# Nanobody variants against an IrrE N-terminal-like domain protein

The target is an IrrE N-terminal-like domain-containing protein from Acidimicrobiales, possibly a single domain of it. The site combines helical surface with neighbouring loops and a short stretch of strand.

Target sequence: MIDRQRSEVYAAELAAFDGTDLEVVRPLGDVVTLIHTVVAGEWWPGPTVTAVAMRADARSSCARTVPGGVEVRLATPQATWATAAHELAHALAGVDAGHDALYRRAMLDVVEVVTNTATGARRGLLHVEQLAGAYRAAGLDVADRTWPRPDAGGPIAL

Starting nanobody (VHH, 123 residues): EVQLLESGGGEVQPGGSLRLSCAASGFTFSKSPLSWYRQAPGKQREWVSTIIYNGITVYAESVKGRFTISRDNAKNTLYLQMSSLRAEDTAVYYCAKPNLGPDKSYYDSLSYWGQGTLVTVKP

Predicted structure:
């Protein structure tokens, strides 16, 4: 599977999130907890997700299909809310979709939910607007939803 | 104010078992995820396990199958049952409440921590 837009998508995400709370490195367990809280929440329309720690020397995180769902493997230097959103977006869009228009739709929705879950407040829309603007500036289109809009989900009680 | 107090640490032979406890107060215990971390001498603190409010449990690969996280909402207490202990499990173990939701410090403390309890597995 060729991921033709990977570099442009990473650049857009960096442009949107640099200097924000999404890029703060956090204890790995906080990010694991956040991922599982989102997946257990009312909105999550994707598969079962399990988050695990990569080995201590790992430099990158990933999502992969496993029996029963998707496994998200987190590298400690990448333990951020942005990484949680990125890997959950792969789980939602399908790990074989790469960084295409469906991934980008998933990422916009997941960023909203991840931010709202982590902060306990409706603060995700600012990040969504920044990322959507970065996608537009890069000429990256966004697919229509095949799942309910995030504001249809229940709040995460924290 | 959030308070977390660990207990149950001690010395144990390889292959042995211990149960750690964490008495918690200052937040709605039943609606909060909770975690265990550990820090071995000379090493960075590492995540061990998390339990979330709906009972889902997640473990670091190094402890999966040997450790069990659980909680008692009536007693506001988090537990870590450790079995098949190995020398590499020697560490100070910390109970932690993830820094999520509206009462969070956004940048300087990502979790609330207890003071820790020492587990020593003899060589």
């Amino acid at each position: 599977m060729i991921d033709r837009q990977r570099s442009e998508v990473y650049a857009a995400e960096l442009a949107a999130f640099d200097g924000t709370d999404l890029e703060v490195v956090r204890p790995l367990g906080d990010v694991v907890t956040l991922i599982h809280t989102v997946v257990a929440g009312e909105w999550w329309p994707g598969p079962t997700v399990t988050a695990v720690a990569m080995r201590a020397d790992a430099r990158s995180s990933c999502a992969r299909t496993v029996p029963g769902g998707v496994e998200v493997r987190l590298a400690t230097p990448q333990a951020t809310w942005a990484t949680a959103a990125h890997e959950l977006a792969h789980a939602l869009a399908g790990v074989d979709a790469g960084h295409d228009a469906l991934y980008r739709r998933a990422m916009l929705d997941v960023v909203e939910v991840v931010t709202n879950t982590a902060t306990g407040a409706r603060r995700g829309l600012l990040h969504v607007e920044q990322l959507a603007g970065a996608y537009r500036a890069a000429g990256l289109d966004v697919a229509d939803r095949t799942w309910p809009r995030p504001d249809a989900g229940g709040p995460i009680a924290l | 104010e959030v308070q977390l107090l660990e207990s149950g640490g001690g010395e144990v032979q390889p292959g042995g078992s211990l149960r750690l406890s964490c008495a918690a107060s200052g937040f709605t215990f039943s609606k909060s995820p909770l975690s265990w971390y550990r820090q071995a001498p000379g090493k960075q603190r590492e995540w061990v396990s998390t339990i979330i409010y709906n009972g889902i449990t997640v473990y670091a690969e190094s402890v999966k199958g040997r450790f069990t996280i659980s909680r008692d909402n009536a007693k506001n207490t988090l537990y870590l049952q450790m079995s098949s202990l190995r020398a590499e499990d020697t560490a100070v173990y910390y109970c932690a409440k993830p820094n999520l939701g509206p009462d969070k410090s956004y940048y300087d403390s990502l979790s609330y921590w207890g003071q820790g309890t020492l587990v020593t597995v003899k060589p």

Numbering runs sequentially along each chain, not by an antibody scheme. All structures and binding changes are computed predictions, not measurements. Each trial alters the reference, meaning the best design so far. The first reference is the starting nanobody, which cannot be placed reliably on the target.

## Trial 1: P33D

Aspartate replaces Pro33 in the binder's CDR1, whose contacts are unknown at this stage. The change is predicted to hurt binding and is dropped. The variant has no dependable pose either, so contacts offer no explanation.

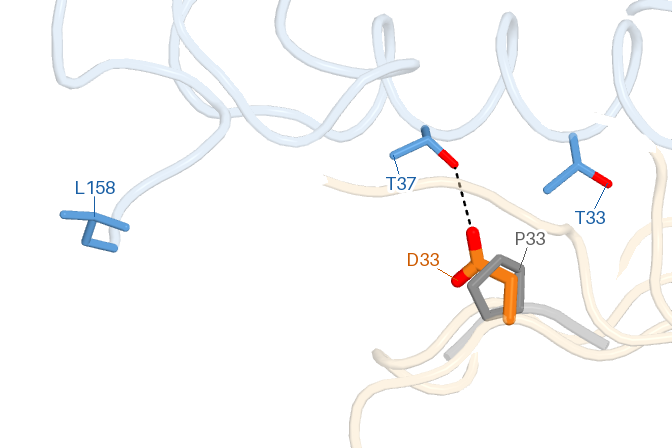
P33D with target Thr33, Thr37 and Leu158, showing the old side chain in gray, the new one in orange and target residues in blue. In every panel, a dashed line is a polar contact in that particular model; the text counts only contacts that most of the models share.

## Trial 2: P102L

Pro102 in CDR3, likewise without assigned partners, becomes leucine. Modelling suggests that the binder loses affinity, so proline stays. Placement remains uncertain, though the ring may help restrain the loop.

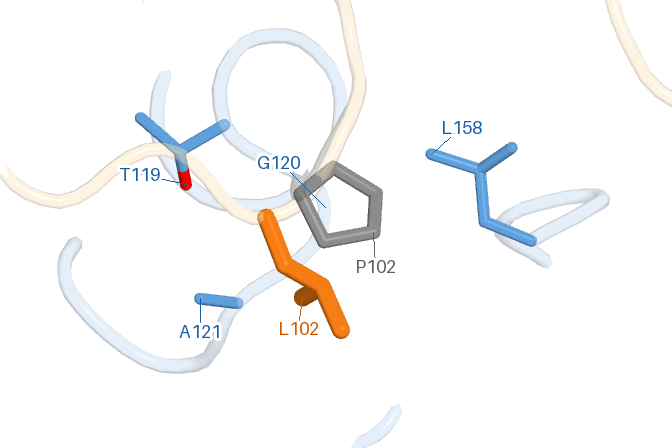
P102L with target Thr119, Gly120 and Ala121.

## Trial 3: I56T

In CDR2, Ile56, whose contacts are also unresolved, becomes threonine. My expectation from the model is that I56T strengthens binding, and it enters the reference. The nanobody now takes a definite pose, with Thr56 grazing target His36. A smaller, polar side chain may suit this edge, but so faint a contact explains little.

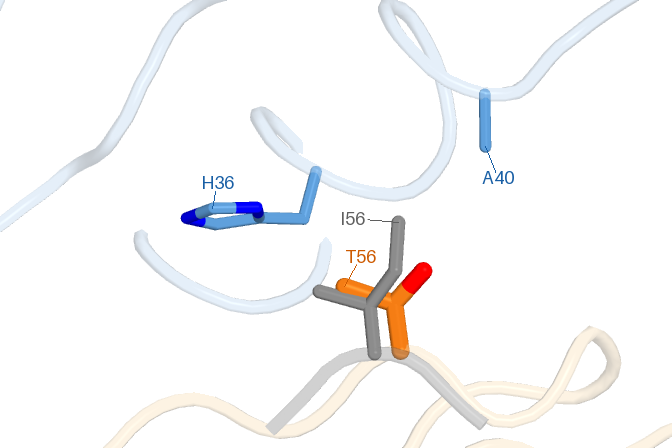
I56T with target His36 and Ala40.

## Trial 4: K31L/V58Y

Leucine replaces CDR1 Lys31, which brushes target Leu158, and tyrosine replaces CDR2 Val58, which rests against target Val32 and His36. Predicted affinity falls sharply relative to the reference, and neither replacement is kept. The pose becomes uncertain. Tyrosine may be too bulky for valine's place, but the two effects cannot be separated.

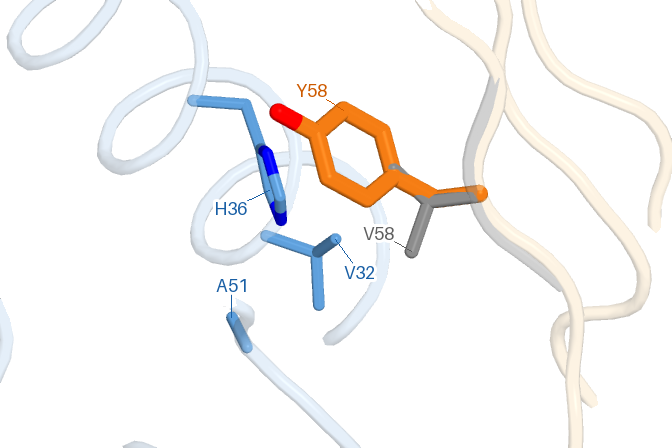
V58Y laid onto the earlier design's pose, with target Val32, His36 and Ala51.

## Trial 5: D103S

Serine replaces CDR3 Asp103, which has no persistent partner on the target. The predicted binding outlook is negative, so aspartate remains. The variant cannot be placed reliably. The acid may contribute through loop shape or longer-range electrostatics.

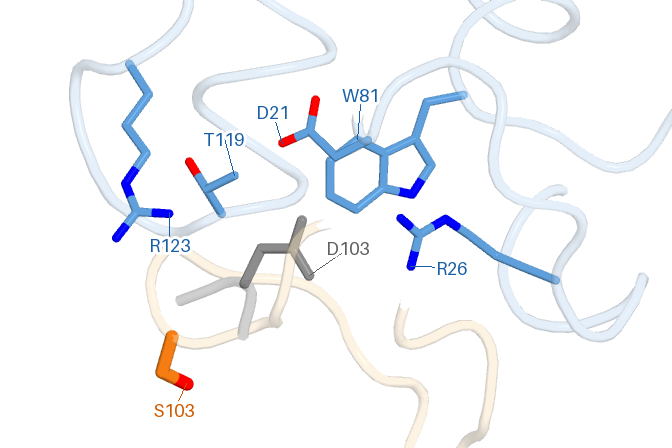
D103S laid onto the earlier design's pose, with target Asp21, Arg26 and Arg123.

## Trial 6: G101L

Gly101 in CDR3, which makes a main-chain hydrogen bond with the backbone of target Ala118, becomes leucine. This is predicted to hurt binding badly and is discarded. No clear pose survives. Glycine probably permits a close approach, or a backbone turn, that a larger residue hinders.

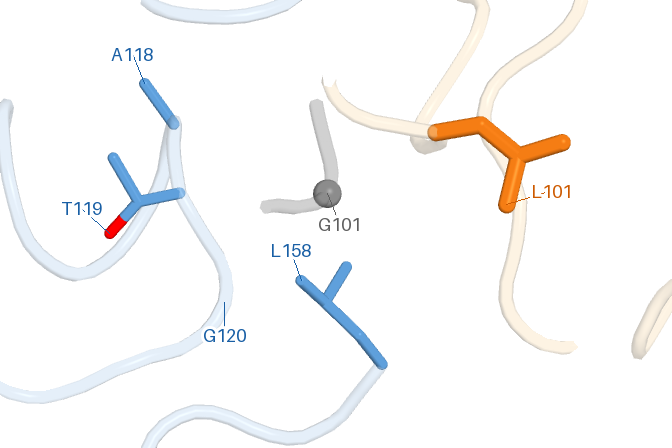
G101L laid onto the earlier design's pose, with target Ala118, Thr119 and Gly120.

## Trial 7: I52L

CDR2 Ile52, lying against target His36, becomes its isomer leucine. In the model the binder loses affinity, and the reference stands. Leucine still meets His36, so the contacts do not explain the loss. Isoleucine's branching may simply fit better.

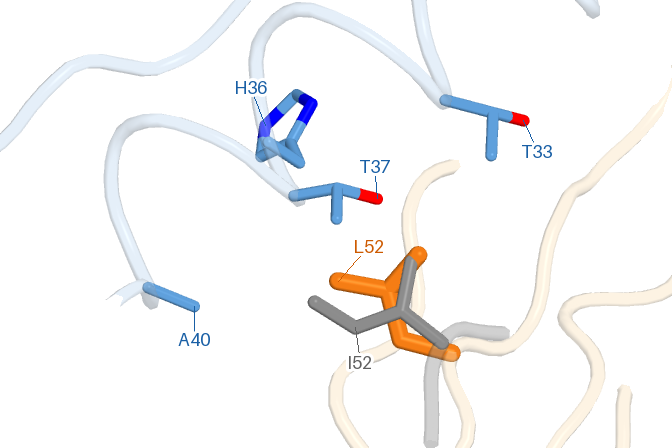
I52L with target Thr33, His36 and Thr37.

## Trial 8: D103K

Binder Asp103, which holds no lasting target contact, changes to the oppositely charged lysine. I expect weaker binding from this prediction, and aspartate is retained. As with serine, the pose is unresolved. Both replacements remove a negative charge, which may complement target Arg26 and Arg123 from a distance.

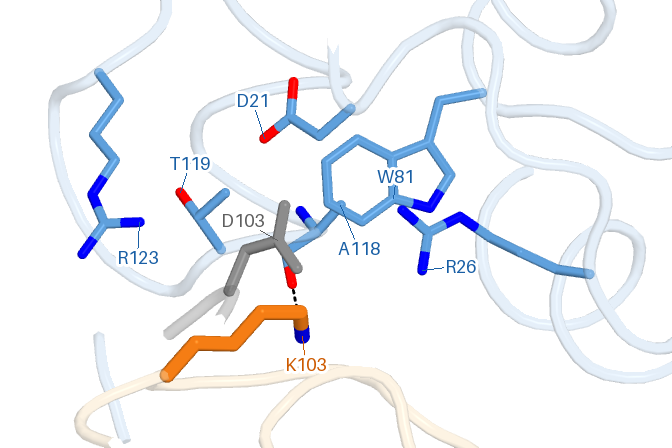
D103K with target Asp21, Arg26 and Arg123.

## Trial 9: S111T

Threonine replaces CDR3 Ser111, a hydrogen-bond partner of target Asp30. For this variant computed affinity rises, making it the reference. Thr111 preserves the bond, and its extra methyl group may help orient the hydroxyl. Elsewhere, binder Lys104 settles against target Thr119 while Gly101 loses its backbone bond to target Ala118, so the effect may not be purely local.

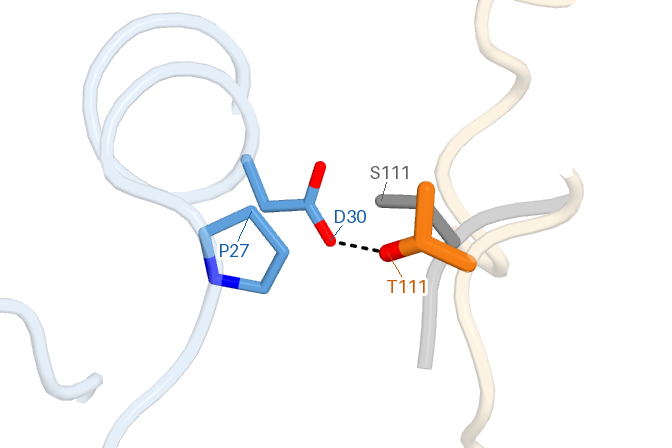
S111T with target Pro27 and Asp30.

## Trial 10: N54D

Asn54 in CDR2, in glancing contact with target Ala40, becomes aspartate. The modelled outlook for binding is unfavourable, and asparagine stays. Asp54 finds no stable partner. A charge at this edge may cost some hydration without earning anything back.

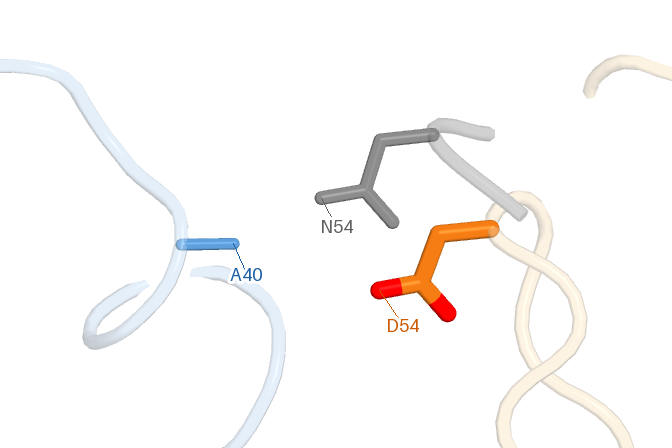
N54D with target Ala40.

## Trial 11: S109D

Ser109 in CDR3, in glancing contact with target Arg26, becomes aspartate. The change is predicted to help binding greatly and is carried forward. Asp109 forms a salt bridge with Arg26. Binder Leu100 gains packing against target Asp30 and Trp81, and Gly101 recovers its bond to target Ala118, although Lys104 leaves target Thr119. The charge pair plausibly anchors CDR3 so that the rest of the loop seats better.

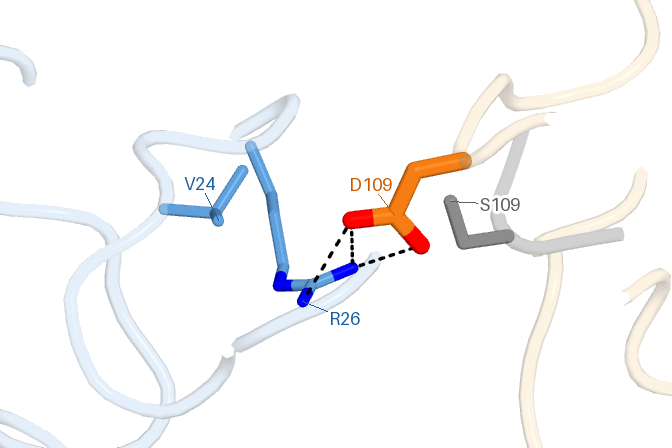
S109D with target Val24 and Arg26.

## Trial 12: T111S

Binder Thr111, now lying against target Pro27 and hydrogen-bonded to Asp30, becomes serine. Modelling suggests a loss of affinity, so threonine is kept. Serine maintains neither contact, although the binder's Asn99 backbone bonds to target Asp30 and its Leu100 reaches target Leu34. Threonine's methyl group probably adds packing while steadying the hydroxyl.

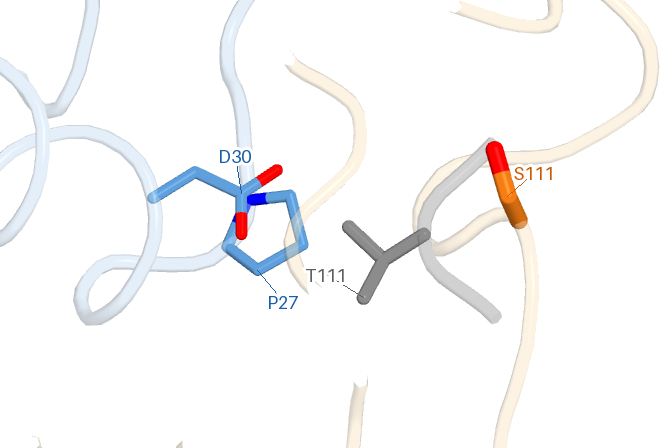
T111S with target Pro27 and Asp30.

## Trial 13: P98N

Asparagine replaces Pro98, which sits against target Asp30 near the base of CDR3. My reading of the prediction is that P98N weakens binding severely, and it is set aside. No trustworthy pose remains. Proline likely supplies both a packing surface and a backbone constraint that directs the loop.

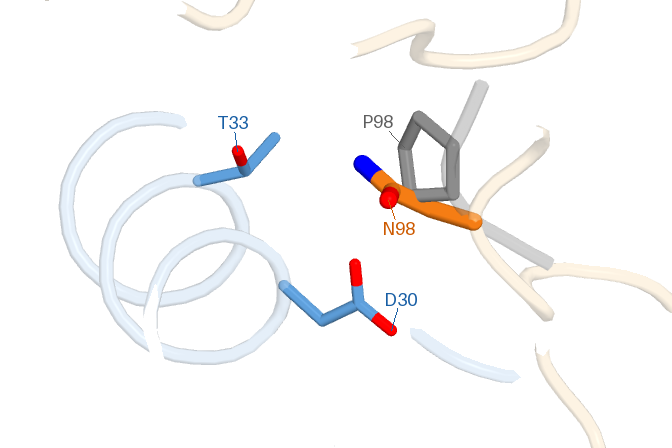
P98N with target Asp30 and Thr33.

## Trial 14: G101Q

Binder Gly101, again bonded to the backbone of target Ala118, becomes glutamine. Computed affinity falls far below that of the reference, which keeps glycine. Gln101 leans on target Thr119 instead of making that bond, and binder Leu100 loses target Asp30 and Trp81.

Other shifts do not compensate: binder Tyr37 bonds to the target's Asp30 backbone, binder Thr50 and Pro98 engage target Thr33, and Lys104 moves away from the like charge of target Arg26. Together with G101L, this suggests that the loop cannot seat properly with a bulky residue here, polar or not.

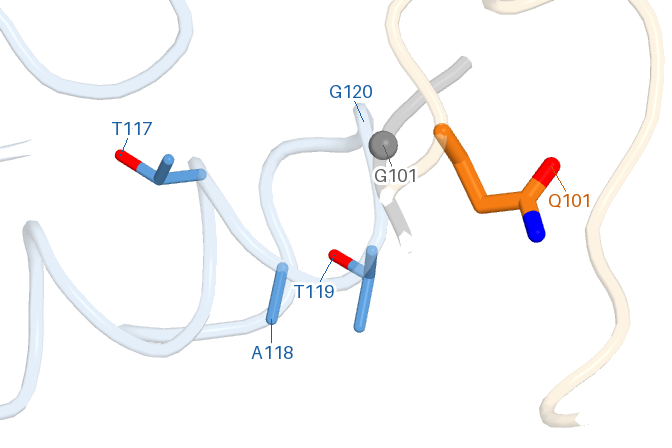
G101Q with target Ala118, Thr119 and Gly120.

## Trial 15: V58H

Histidine replaces binder Val58, which nestles against target Val32 and His36. The predicted outlook is strongly negative, and valine stays. The binder can no longer be placed with confidence. As the tyrosine-containing variant also suggests, this patch seems to prefer a compact aliphatic group to a ring.

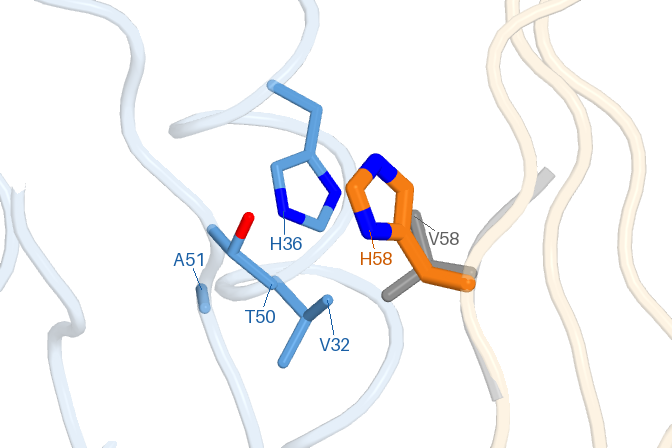
V58H with target Val32, His36 and Ala51.

## Trial 16: Y53P/S105N

Proline replaces CDR2 Tyr53, which contacts target Thr37 and Ala40 and hydrogen-bonds to the Ala40 backbone. Asparagine replaces CDR3 Ser105, which has no regular partner. Modelling suggests that the binder gains affinity, and both join the reference.

Neither new residue holds a target contact, but binder Trp47 now meets target Ala53, and Lys104 returns to target Thr119. A change in loop shape may outweigh the lost tyrosine contacts, though neither replacement can be credited alone.

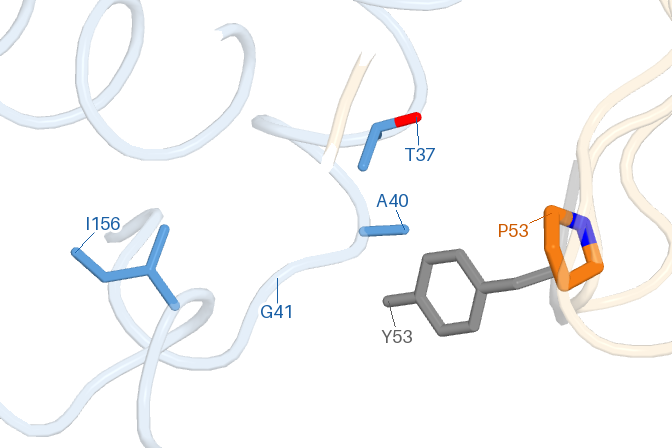
Y53P with target Thr37, Ala40 and Gly41.

## Trial 17: D109S

Binder Asp109, salt-bridged to target Arg26, becomes serine. The change is predicted to hurt binding greatly, so aspartate is retained. Serine only skims Arg26, binder Leu100 trades target Asp30 and Trp81 for Leu34, and Lys104 loses target Thr119. New contacts from binder Tyr37 to the target's Asp30 backbone and from Pro98 to target Thr33 do not make up for this. The result mirrors S109D and supports the salt bridge as an anchor for CDR3.

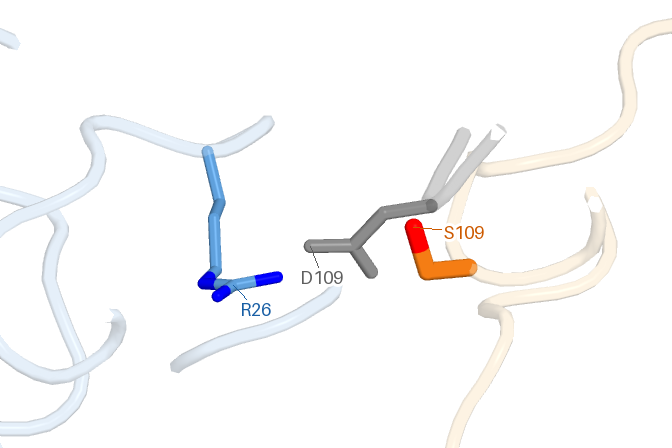
D109S with target Arg26.

## The best design and what the target wants

The best design is the trial 16 variant, carrying Y53P/I56T/S105N/S109D/S111T relative to the start. Its predicted binding is far better, and its interface is modelled with confidence.

Final sequence: EVQLLESGGGEVQPGGSLRLSCAASGFTFSKSPLSWYRQAPGKQREWVSTIIPNGTTVYAESVKGRFTISRDNAKNTLYLQMSSLRAEDTAVYYCAKPNLGPDKNYYDDLTYWGQGTLVTVKP

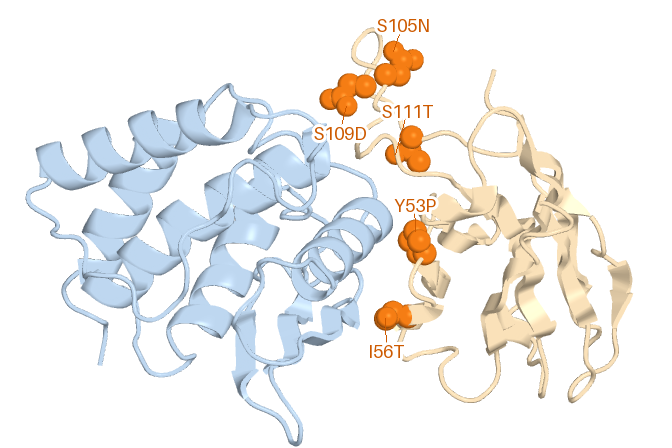
The whole final complex, with the target pale blue, the binder pale orange and side chains that differ from the start as orange spheres.

The predictions favour a CDR3 held against two target patches. At the first, binder position 109 wants aspartate to pair with target Arg26, position 111 wants threonine to cover target Pro27 and bond to Asp30, and position 98 wants proline against that same Asp30. At the second, glycine at 101 lets the backbone meet target Ala118, while binder Tyr106 engages target Thr119 and Arg123. Binder Leu100 spans the two, touching target Asp30, Thr33, Trp81 and Ala118.

Along the target helix bearing Val32, Thr33 and His36, the predictions favour compact nonpolar binder residues: Pro33, Ile52 and Val58. The framework aromatics Tyr37, Trp47 and Trp113 cover the region around target Pro27 to Gly29, although they, like Leu100 and Tyr106, are never varied. At the binder's periphery, Thr56, Asn54, Pro102 and Asp103 are preferred to the alternatives tried, and Pro53 and Asn105 are supported only as a pair.

The predictions argue most strongly against bulk at binder position 101, a ring at 58, asparagine for Pro98 and loss of the acid at 109. They do not favour negative charge everywhere: aspartate improves predicted binding opposite target Arg26 but worsens it at binder positions 33 and 54.